# Recognition of outer membrane porin F by a nanobody

The target was outer membrane porin F from Moraxellaceae, possibly a single domain of it.

Target sequence: MLFDTDKSVVKSQYHDKIKEAADFLASHPNATVVIEGHTDSRASEPYNQALSERRANAVRNVLIKNYGVNPDIITAEGHGELRPIASNNTAEGRQQNRRVVAVFTY

Starting nanobody (numbered sequentially, not by an antibody scheme): QVQLQESGGGLVQAGGSLRLSCAASGRTSSRSADGWFRQAPGKEREFVATIYLRDGSTYYTDSVKGRFTISRDNAKNTVYLQMNSLKPDDTAVYYCAARDSVRDDDGLPLVLQYWGQGTQVTVSS

Predicted starting complex, target first:
Amino acid sequence: MLFDTDKSVVKSQYHDKIKEAADFLASHPNATVVIEGHTDSRASEPYNQALSERRANAVRNVLIKNYGVNPDIITAEGHGELRPIASNNTAEGRQQNRRVVAVFTY
Amino acid sequence: QVQLQESGGGLVQAGGSLRLSCAASGRTSSRSADGWFRQAPGKEREFVATIYLRDGSTYYTDSVKGRFTISRDNAKNTVYLQMNSLKPDDTAVYYCAARDSVRDDDGLPLVLQYWGQGTQVTVSS
């Protein structure tokens, strides 16, 4: 789990996956990335928006501060519950919707 | 490195059909998913469909349900989007997306998502 429930601090065990993202950016000098935070639909929209924004920014900050990613090529966005990629009516679908996504353009 | 190449776009009359293809090269995790997104002029890129490689399950945005079908040929490492009953509102650049994630438990994964270059679909009235 990238974060504990309702937290926005990136756990140290996920730094390897974040490093993988940083390495991709280093090997593709024309690449940009958007860090998107997403939730399932079980909390209020304002709560989910704020949580998703904080989580996206936490990952962005690790990339900049710990891995030296140029701030100009990386943005963070929270999308709360508004961008589902699976059904919110099942536990498995809600699990797929709870995510932070590093979206590369390269 | 994951590399994606879309094809199959073009001009079609309303009510017509197109099949988009996306050939992938490079390594992805066994828990990856493939998807399609689209971007109409002046609009943000939007989700269209996903297929989960683990179990083959699919999910569609509401505006395409019943008209579009996502599928995958594992032997060819190729994902398809069959688009039927096309409408002018479906006009967009369609992007193939590959998602590489680590599914660990009921937690919150970090997903790495890669795009293809896009293929233009134009639906005339």

All structures and binding outcomes here are computed predictions, with no experimental measurements behind them.

## The CDR3 strand and the CDR2 flank

In trial 1, binding of the nanobody, given L112M, was predicted to drop sharply relative to the starting design, the initial reference. The binder's Leu112, in CDR3, had packed against target Lys17, Glu20 and Phe104. The variant could not be placed reliably, perhaps because flexible methionine fitted this space less well than compact, branched leucine.

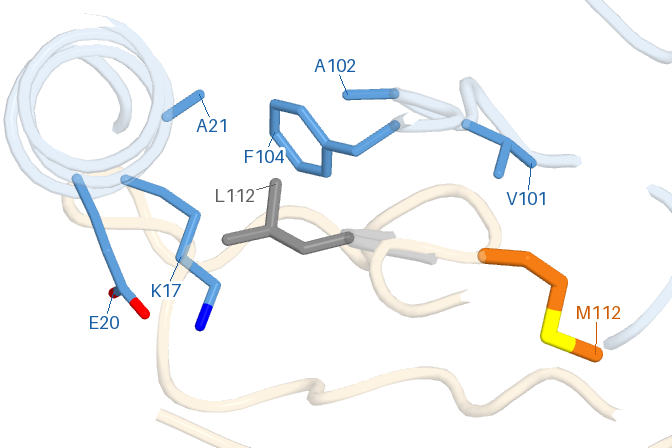
L112M overlaid on the reference pose near target Lys17, Glu20 and Phe104, with the old side chain gray, the new one orange and target residues blue. These views use one predicted model apiece and draw its polar contacts as dashes; the discussion ignores those that don't recur across predictions.

For Y59F, in trial 2, the short version was no predicted change in binding, and the reference stayed. In CDR2, Tyr59 had rested on target Ile85, Ala86 and Ser87. Phenylalanine lost only the Ser87 contact, suggesting that the hydroxyl contributed little.

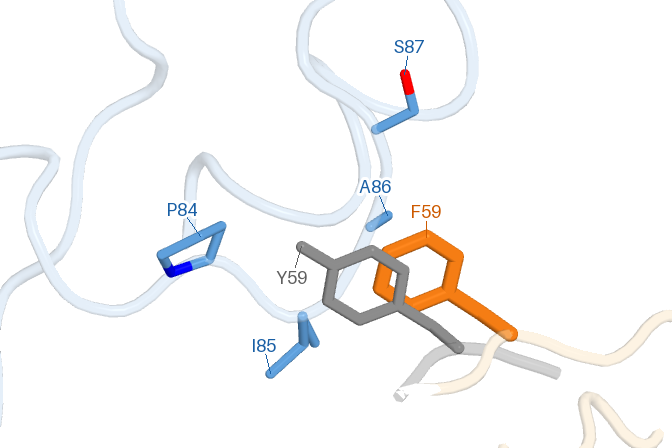
Y59F beside target Pro84, Ile85, Ala86 and Ser87.

Trial 3 introduced L112Y, and modelled binding deteriorated greatly against the reference. No dependable pose replaced leucine's packing on target Lys17, Glu20 and Phe104. Taken with methionine, the bulky ring suggested a site sensitive to shape as well as hydrophobicity.

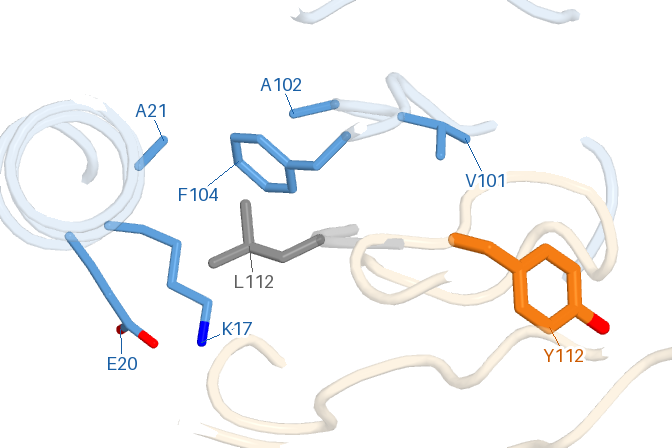
L112Y overlaid on the reference pose near target Lys17, Glu20 and Phe104.

Given Y52G/Q113M in trial 4, predicted binding fell. The binder's Tyr52 had hydrogen-bonded to the backbone of target Ile85 and packed on Gln96. Its Gln113 had lain against target Val101 and Val103 while pairing with the backbone of Ala102 and Phe104. The variant's placement was uncertain, and neither substitution could be singled out.

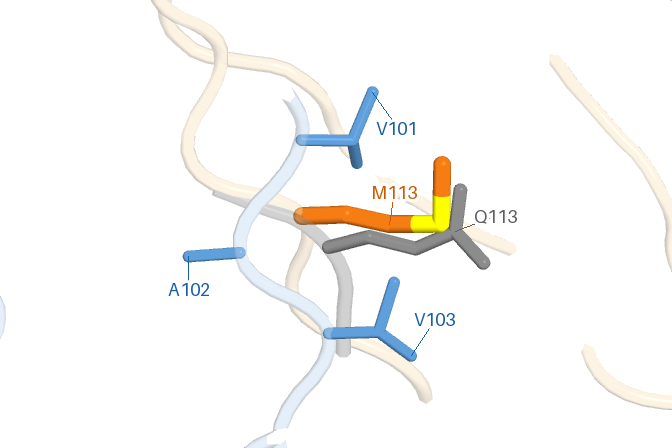
Q113M beside target Val101, Ala102 and Val103.

## The site around binder Leu110

Trial 5, L110I, was predicted to give much weaker binding. The binder's Leu110 had nestled among target Leu2, Lys17, Ile18 and Val100, and the variant had no trustworthy pose. Isoleucine is equally large but branches nearer the backbone, so geometry was the probable difficulty.

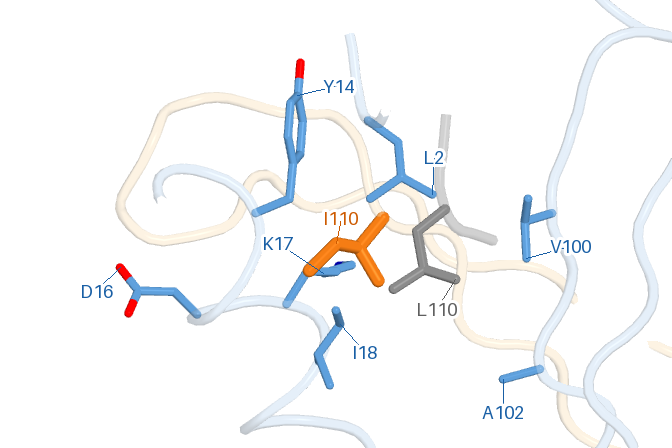
L110I overlaid on the reference pose near target Leu2, Lys17, Ile18 and Val100.

With L110D in trial 6, computed binding was far poorer than the reference's, and the pose was again unresolved. Aspartate might have paired with target Lys17, but bringing a charge against Leu2, Ile18 and Val100 presumably cost more.

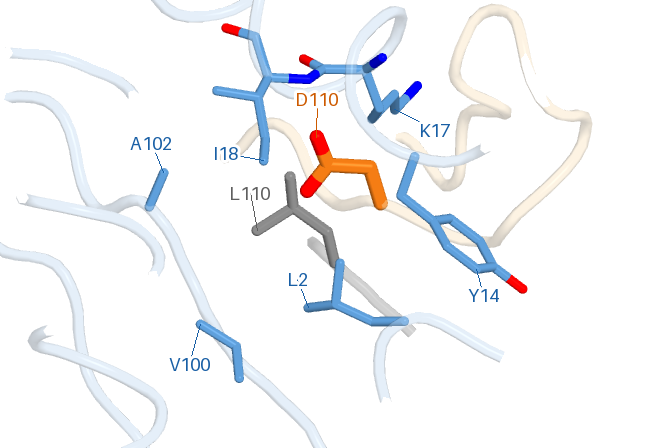
L110D overlaid on the reference pose near target Leu2, Lys17, Ile18 and Val100.

Binding, given L110G in trial 7, was predicted to drop steeply, with no reliable complex. Glycine offered no side chain to fill the space leucine had occupied. These substitutions together implied a need for leucine's volume, shape and nonpolar character. The starting design remained the reference.

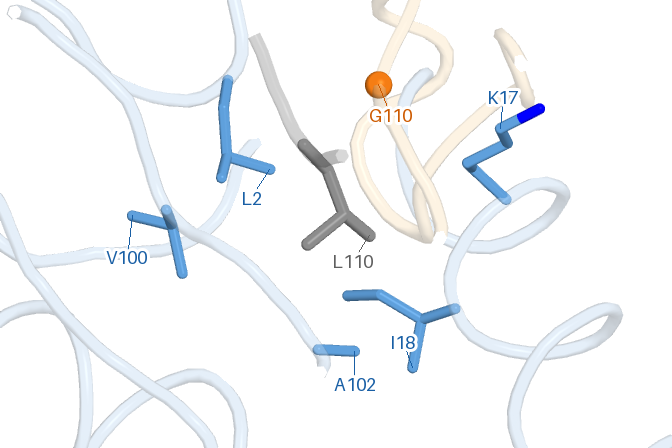
L110G overlaid on the reference pose near target Leu2, Lys17, Ile18 and Val100.

## The body of the CDR3 loop

The verdict on R99F/R103N, in trial 8, was much better predicted binding, and the variant became the reference. The binder's Arg99 had only grazed target Ile85, and neither its Arg103 nor either replacement made a lasting contact. Elsewhere, binder Thr50 gained a hydrogen bond to the Ile85 backbone. Direct contacts hardly explained so large a gain. Removing positive charge or reshaping the loop may have helped.

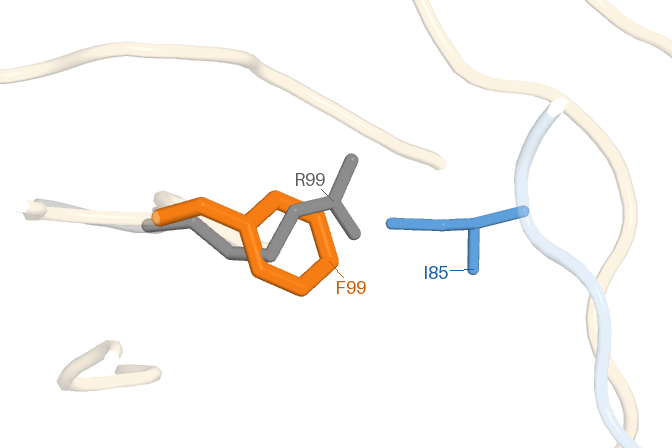
R99F beside target Ile85.

Trial 9 combined Y52H/L110A, and predicted binding deteriorated severely against the new reference. Binder Tyr52 had packed on target Gln96, and Leu110 on Lys17, Ile18 and Val100. The variant could not be positioned with confidence. Shortening Leu110 fitted the earlier losses there, although histidine's share was unknown.

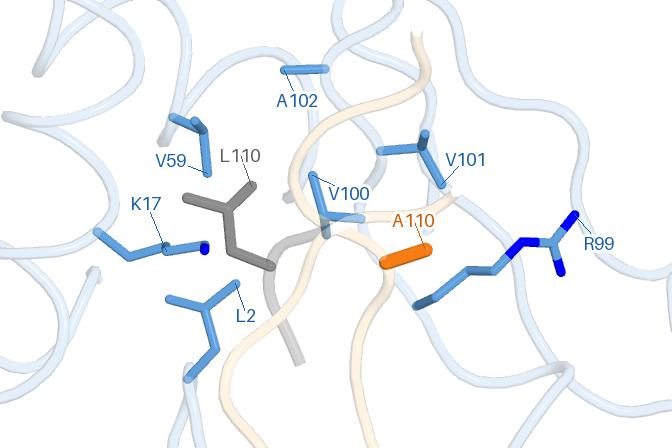
L110A near target Leu2, Lys17 and Val100.

Given D100S in trial 10, modelled binding stayed level, and the reference was kept. Serine gave up the binder's salt bridge to target Lys17 but also ended an unfavorable approach to Glu20, and these effects may have cancelled. Binder Asn103 came to pack on Lys17, while Val102, Leu110 and Leu112 lost that contact.

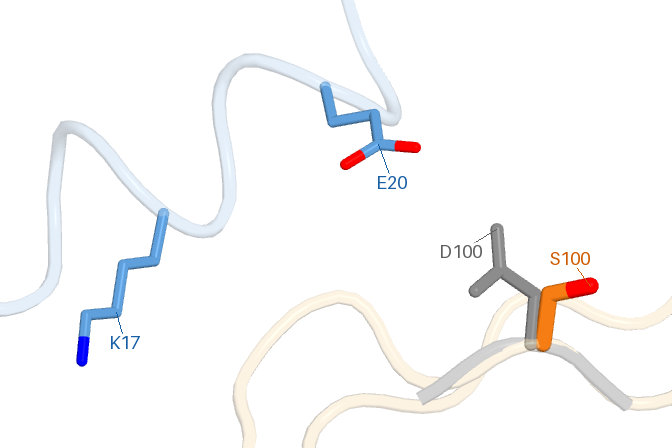
D100S beside target Lys17 and Glu20.

For P109G, in trial 11, the outcome was better predicted binding, and the substitution was carried forward. The binder's Pro109 had packed on target Arg99 and shared backbone hydrogen bonding with Val100. Glycine lost that packing but paired with both Arg98 and Val100, plausibly because it has the backbone NH that proline lacks and bends more freely. Nearby, the backbone of binder Gly107 bonded to target Arg98, and those of Asp104 and Leu108 to Tyr14, while Leu108 left Leu2 and Phe3.

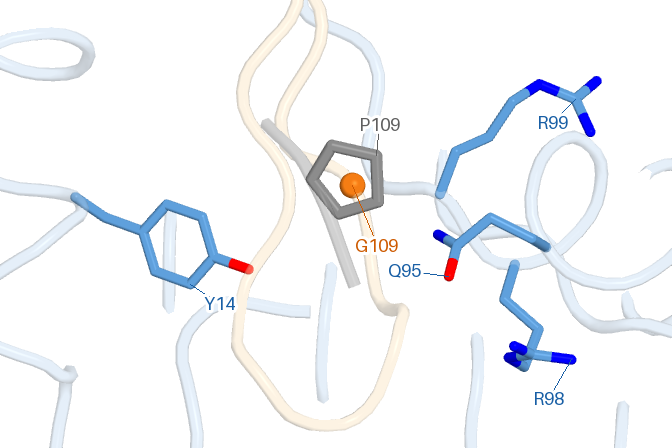
P109G beside target Tyr14, Gln95, Arg98 and Arg99.

Trial 12 restored the original residues with N103R/G109P, and computed binding weakened relative to the reference. Like asparagine, arginine only brushed the target. Proline regained its packing on target Arg99, but the bonds from binder positions 107 and 109 to Arg98 disappeared, as did packing of binder Val102 and Leu110 on Tyr14. This agreed with trial 11 without isolating the effect of position 103.

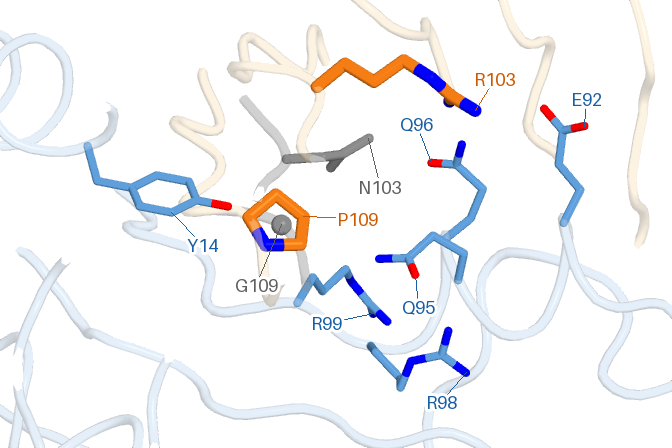
N103R/G109P near target Tyr14, Glu92, Gln95, Gln96, Arg98 and Arg99.

## The paired strand and its neighbors

Binding, given Q113M alone in trial 13, was predicted to hold steady, so the reference stood. Methionine kept the packing on target Val101 and Val103 and the backbone pairing with Ala102, though not with Phe104. Binder Phe99 gained contact with target Ile85. This tolerance hinted that Y52G had driven the loss in trial 4, albeit in a different background.

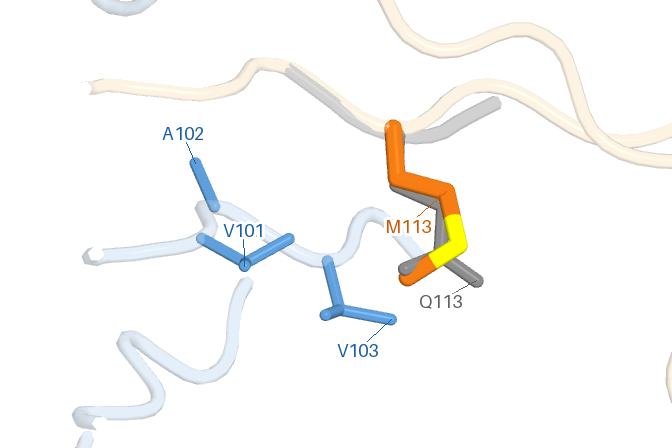
Q113M beside target Val101, Ala102 and Val103.

The short version of trial 14, D104H/V111S, was much worse predicted binding. The binder's Asp104 had formed a salt bridge with target Lys11 and hydrogen-bonded to Tyr14, whereas histidine merely packed on Tyr14. Serine kept Val111's backbone pairing with target Val100 and Ala102, but presented a small polar group to Val101. Either substitution could have been costly.

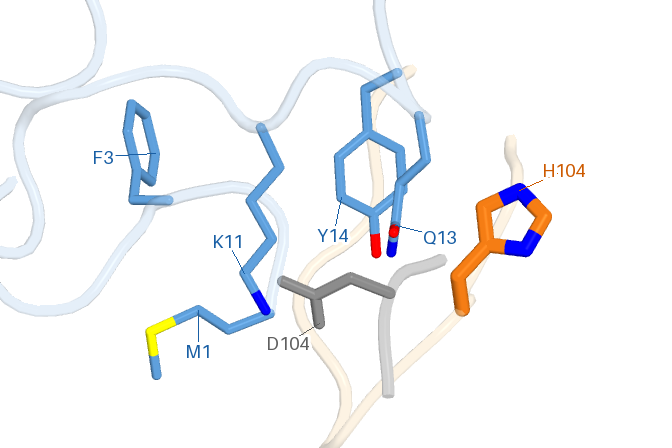
D104H beside target Lys11, Gln13 and Tyr14.

Under T50H/Y114L in trial 15, expected binding fell far below the reference's. Histidine preserved binder Thr50's packing and hydrogen bond at target Ile85. Leucine retained Tyr114's contacts with target Phe24 and Phe104 but missed Tyr106. Reduced aromatic packing or crowding by histidine might have contributed, though the modest contact change did not explain so large a loss.

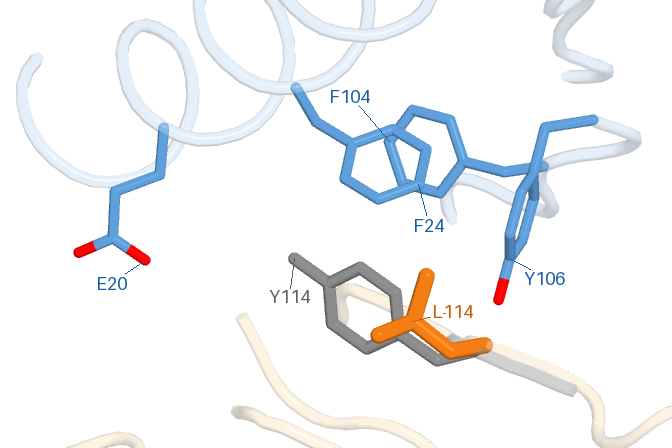
Y114L beside target Phe24, Phe104 and Tyr106.

Given V111D in trial 16, predicted binding dropped heavily. Aspartate maintained the backbone pairing with target Val100 and Ala102 and still touched Val101, while binder Ser30 lost its hydrogen bond to Lys17 amid other shifts. A carboxylate against valine probably paid a large desolvation cost. Intact backbone bonds did not make the side chain interchangeable.

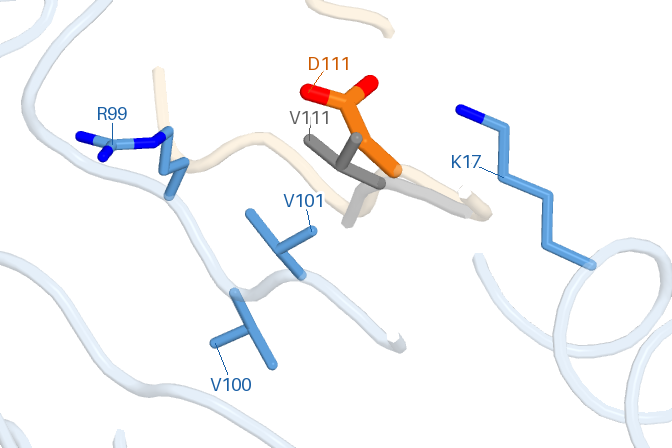
V111D beside target Arg99, Val100 and Val101.

## CDR2 and the CDR3 turn

Trial 17, Y52S/L108Y, amounted to no expected change in binding and was not carried forward. Serine scarcely reached target Gln96, to which binder Tyr52 had hydrogen-bonded. At binder position 108, tyrosine kept leucine's packing on target Arg55, Arg98 and Arg99 and added Val100, trading a hydrogen bond with Tyr14 for one to the His38 backbone. Both substitutions may have been neutral, or they may have offset each other.

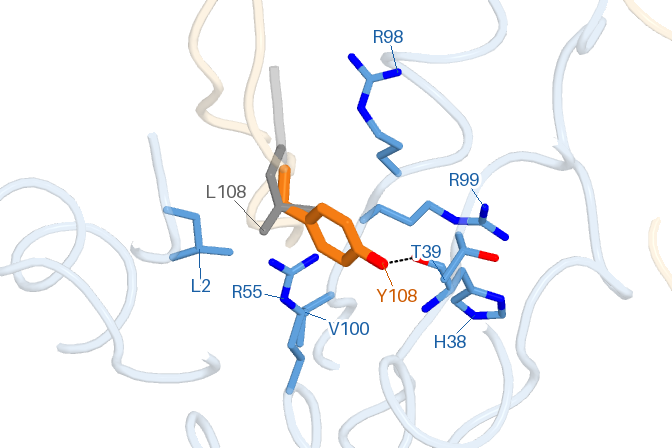
L108Y beside target His38, Arg55, Arg98, Arg99 and Val100.

With Y52N/D106E in trial 18, modelled binding improved, making this variant the reference. Asparagine kept the hydrogen bond to target Gln96 without tyrosine's packing. Glutamate preserved binder Asp106's salt bridge to target Lys11 and no longer lay close to Asp4, perhaps because its longer reach eased the repulsion. Binder Asn103 gained a hydrogen bond to target Gln95, while Asp104 lost its backbone bond to Tyr14. The credit could not be divided between the substitutions.

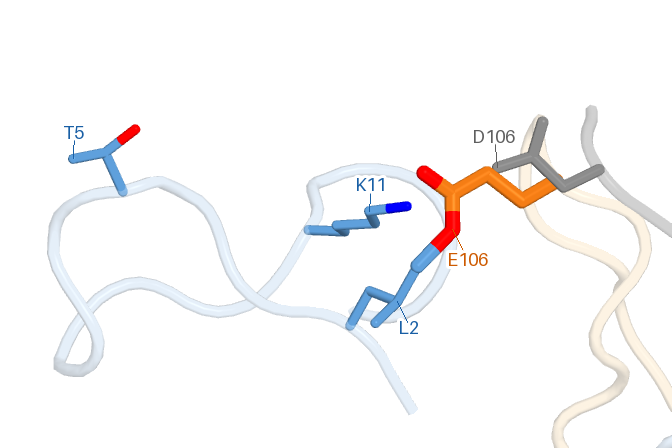
D106E beside target Leu2, Thr5 and Lys11.

Binding, given Y59N/G109D in trial 19, was predicted to decline sharply. Binder Tyr59 had covered target Pro84 through Ser87, but asparagine touched only Ala86, and binder Thr50 lost its hold on Ile85. Aspartate preserved glycine's backbone pairing, packed on target Arg99 and bonded to Gln95, which binder Asn103 released. Loss of the ring was a plausible cause, though strain at position 109 could not be excluded.

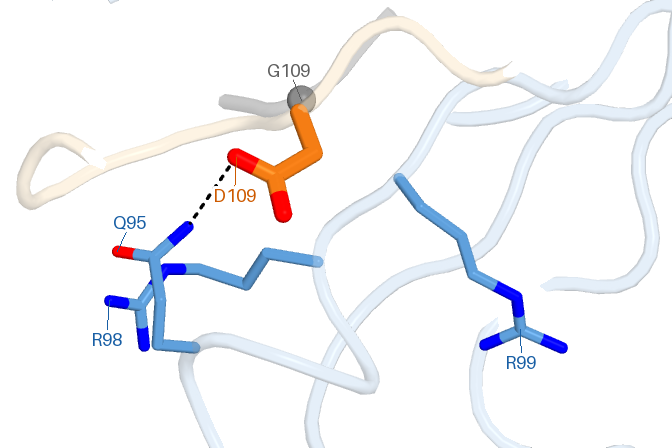
G109D beside target Gln95, Arg98 and Arg99.

## The interface as a whole

The best design was that of trial 18, carrying Y52N/R99F/R103N/D106E/P109G. It had a confidently modelled interface and was predicted to bind far better than the starting nanobody.

Final sequence: QVQLQESGGGLVQAGGSLRLSCAASGRTSSRSADGWFRQAPGKEREFVATINLRDGSTYYTDSVKGRFTISRDNAKNTVYLQMNSLKPDDTAVYYCAAFDSVNDDEGLGLVLQYWGQGTQVTVSS

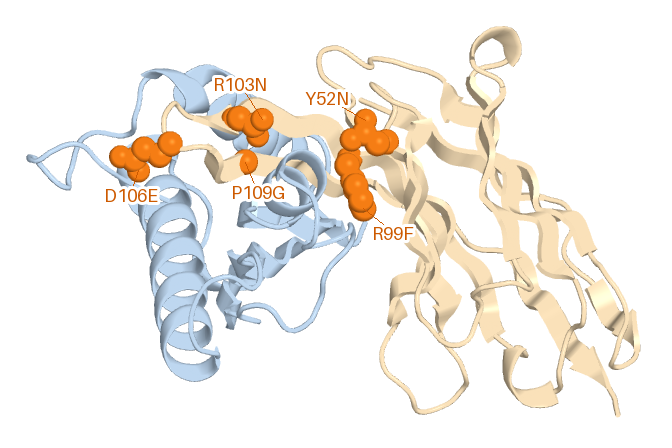
The final complex, with the target pale blue, the binder pale orange and side chains that differ from the start as orange spheres.

The predictions favored a CDR3 that paired its backbone with target Arg98, Val100 and Ala102 and laid well-fitting nonpolar side chains alongside. On the binder, this meant leucine at 110 and 112, valine at 111, and glycine rather than proline at 109. Position 113 accepted methionine, and position 100 did not need its charge.

Around that core, the favored design set acidic residues at binder positions 104 to 106 against target Lys11. It placed an aromatic ring at binder position 59 over the target's Ile85 loop, with phenylalanine serving about as well as tyrosine. Binder Phe99, Asn103, Asn52 and Glu106 were supported only in pairs, and the case for keeping Thr50, Asp104 and Tyr114 likewise rested on combined substitutions.

The predictions argued against negative charge at binder positions 110 and 111, shrinking Leu110, and even apparently mild hydrophobic replacements of Leu110 or Leu112.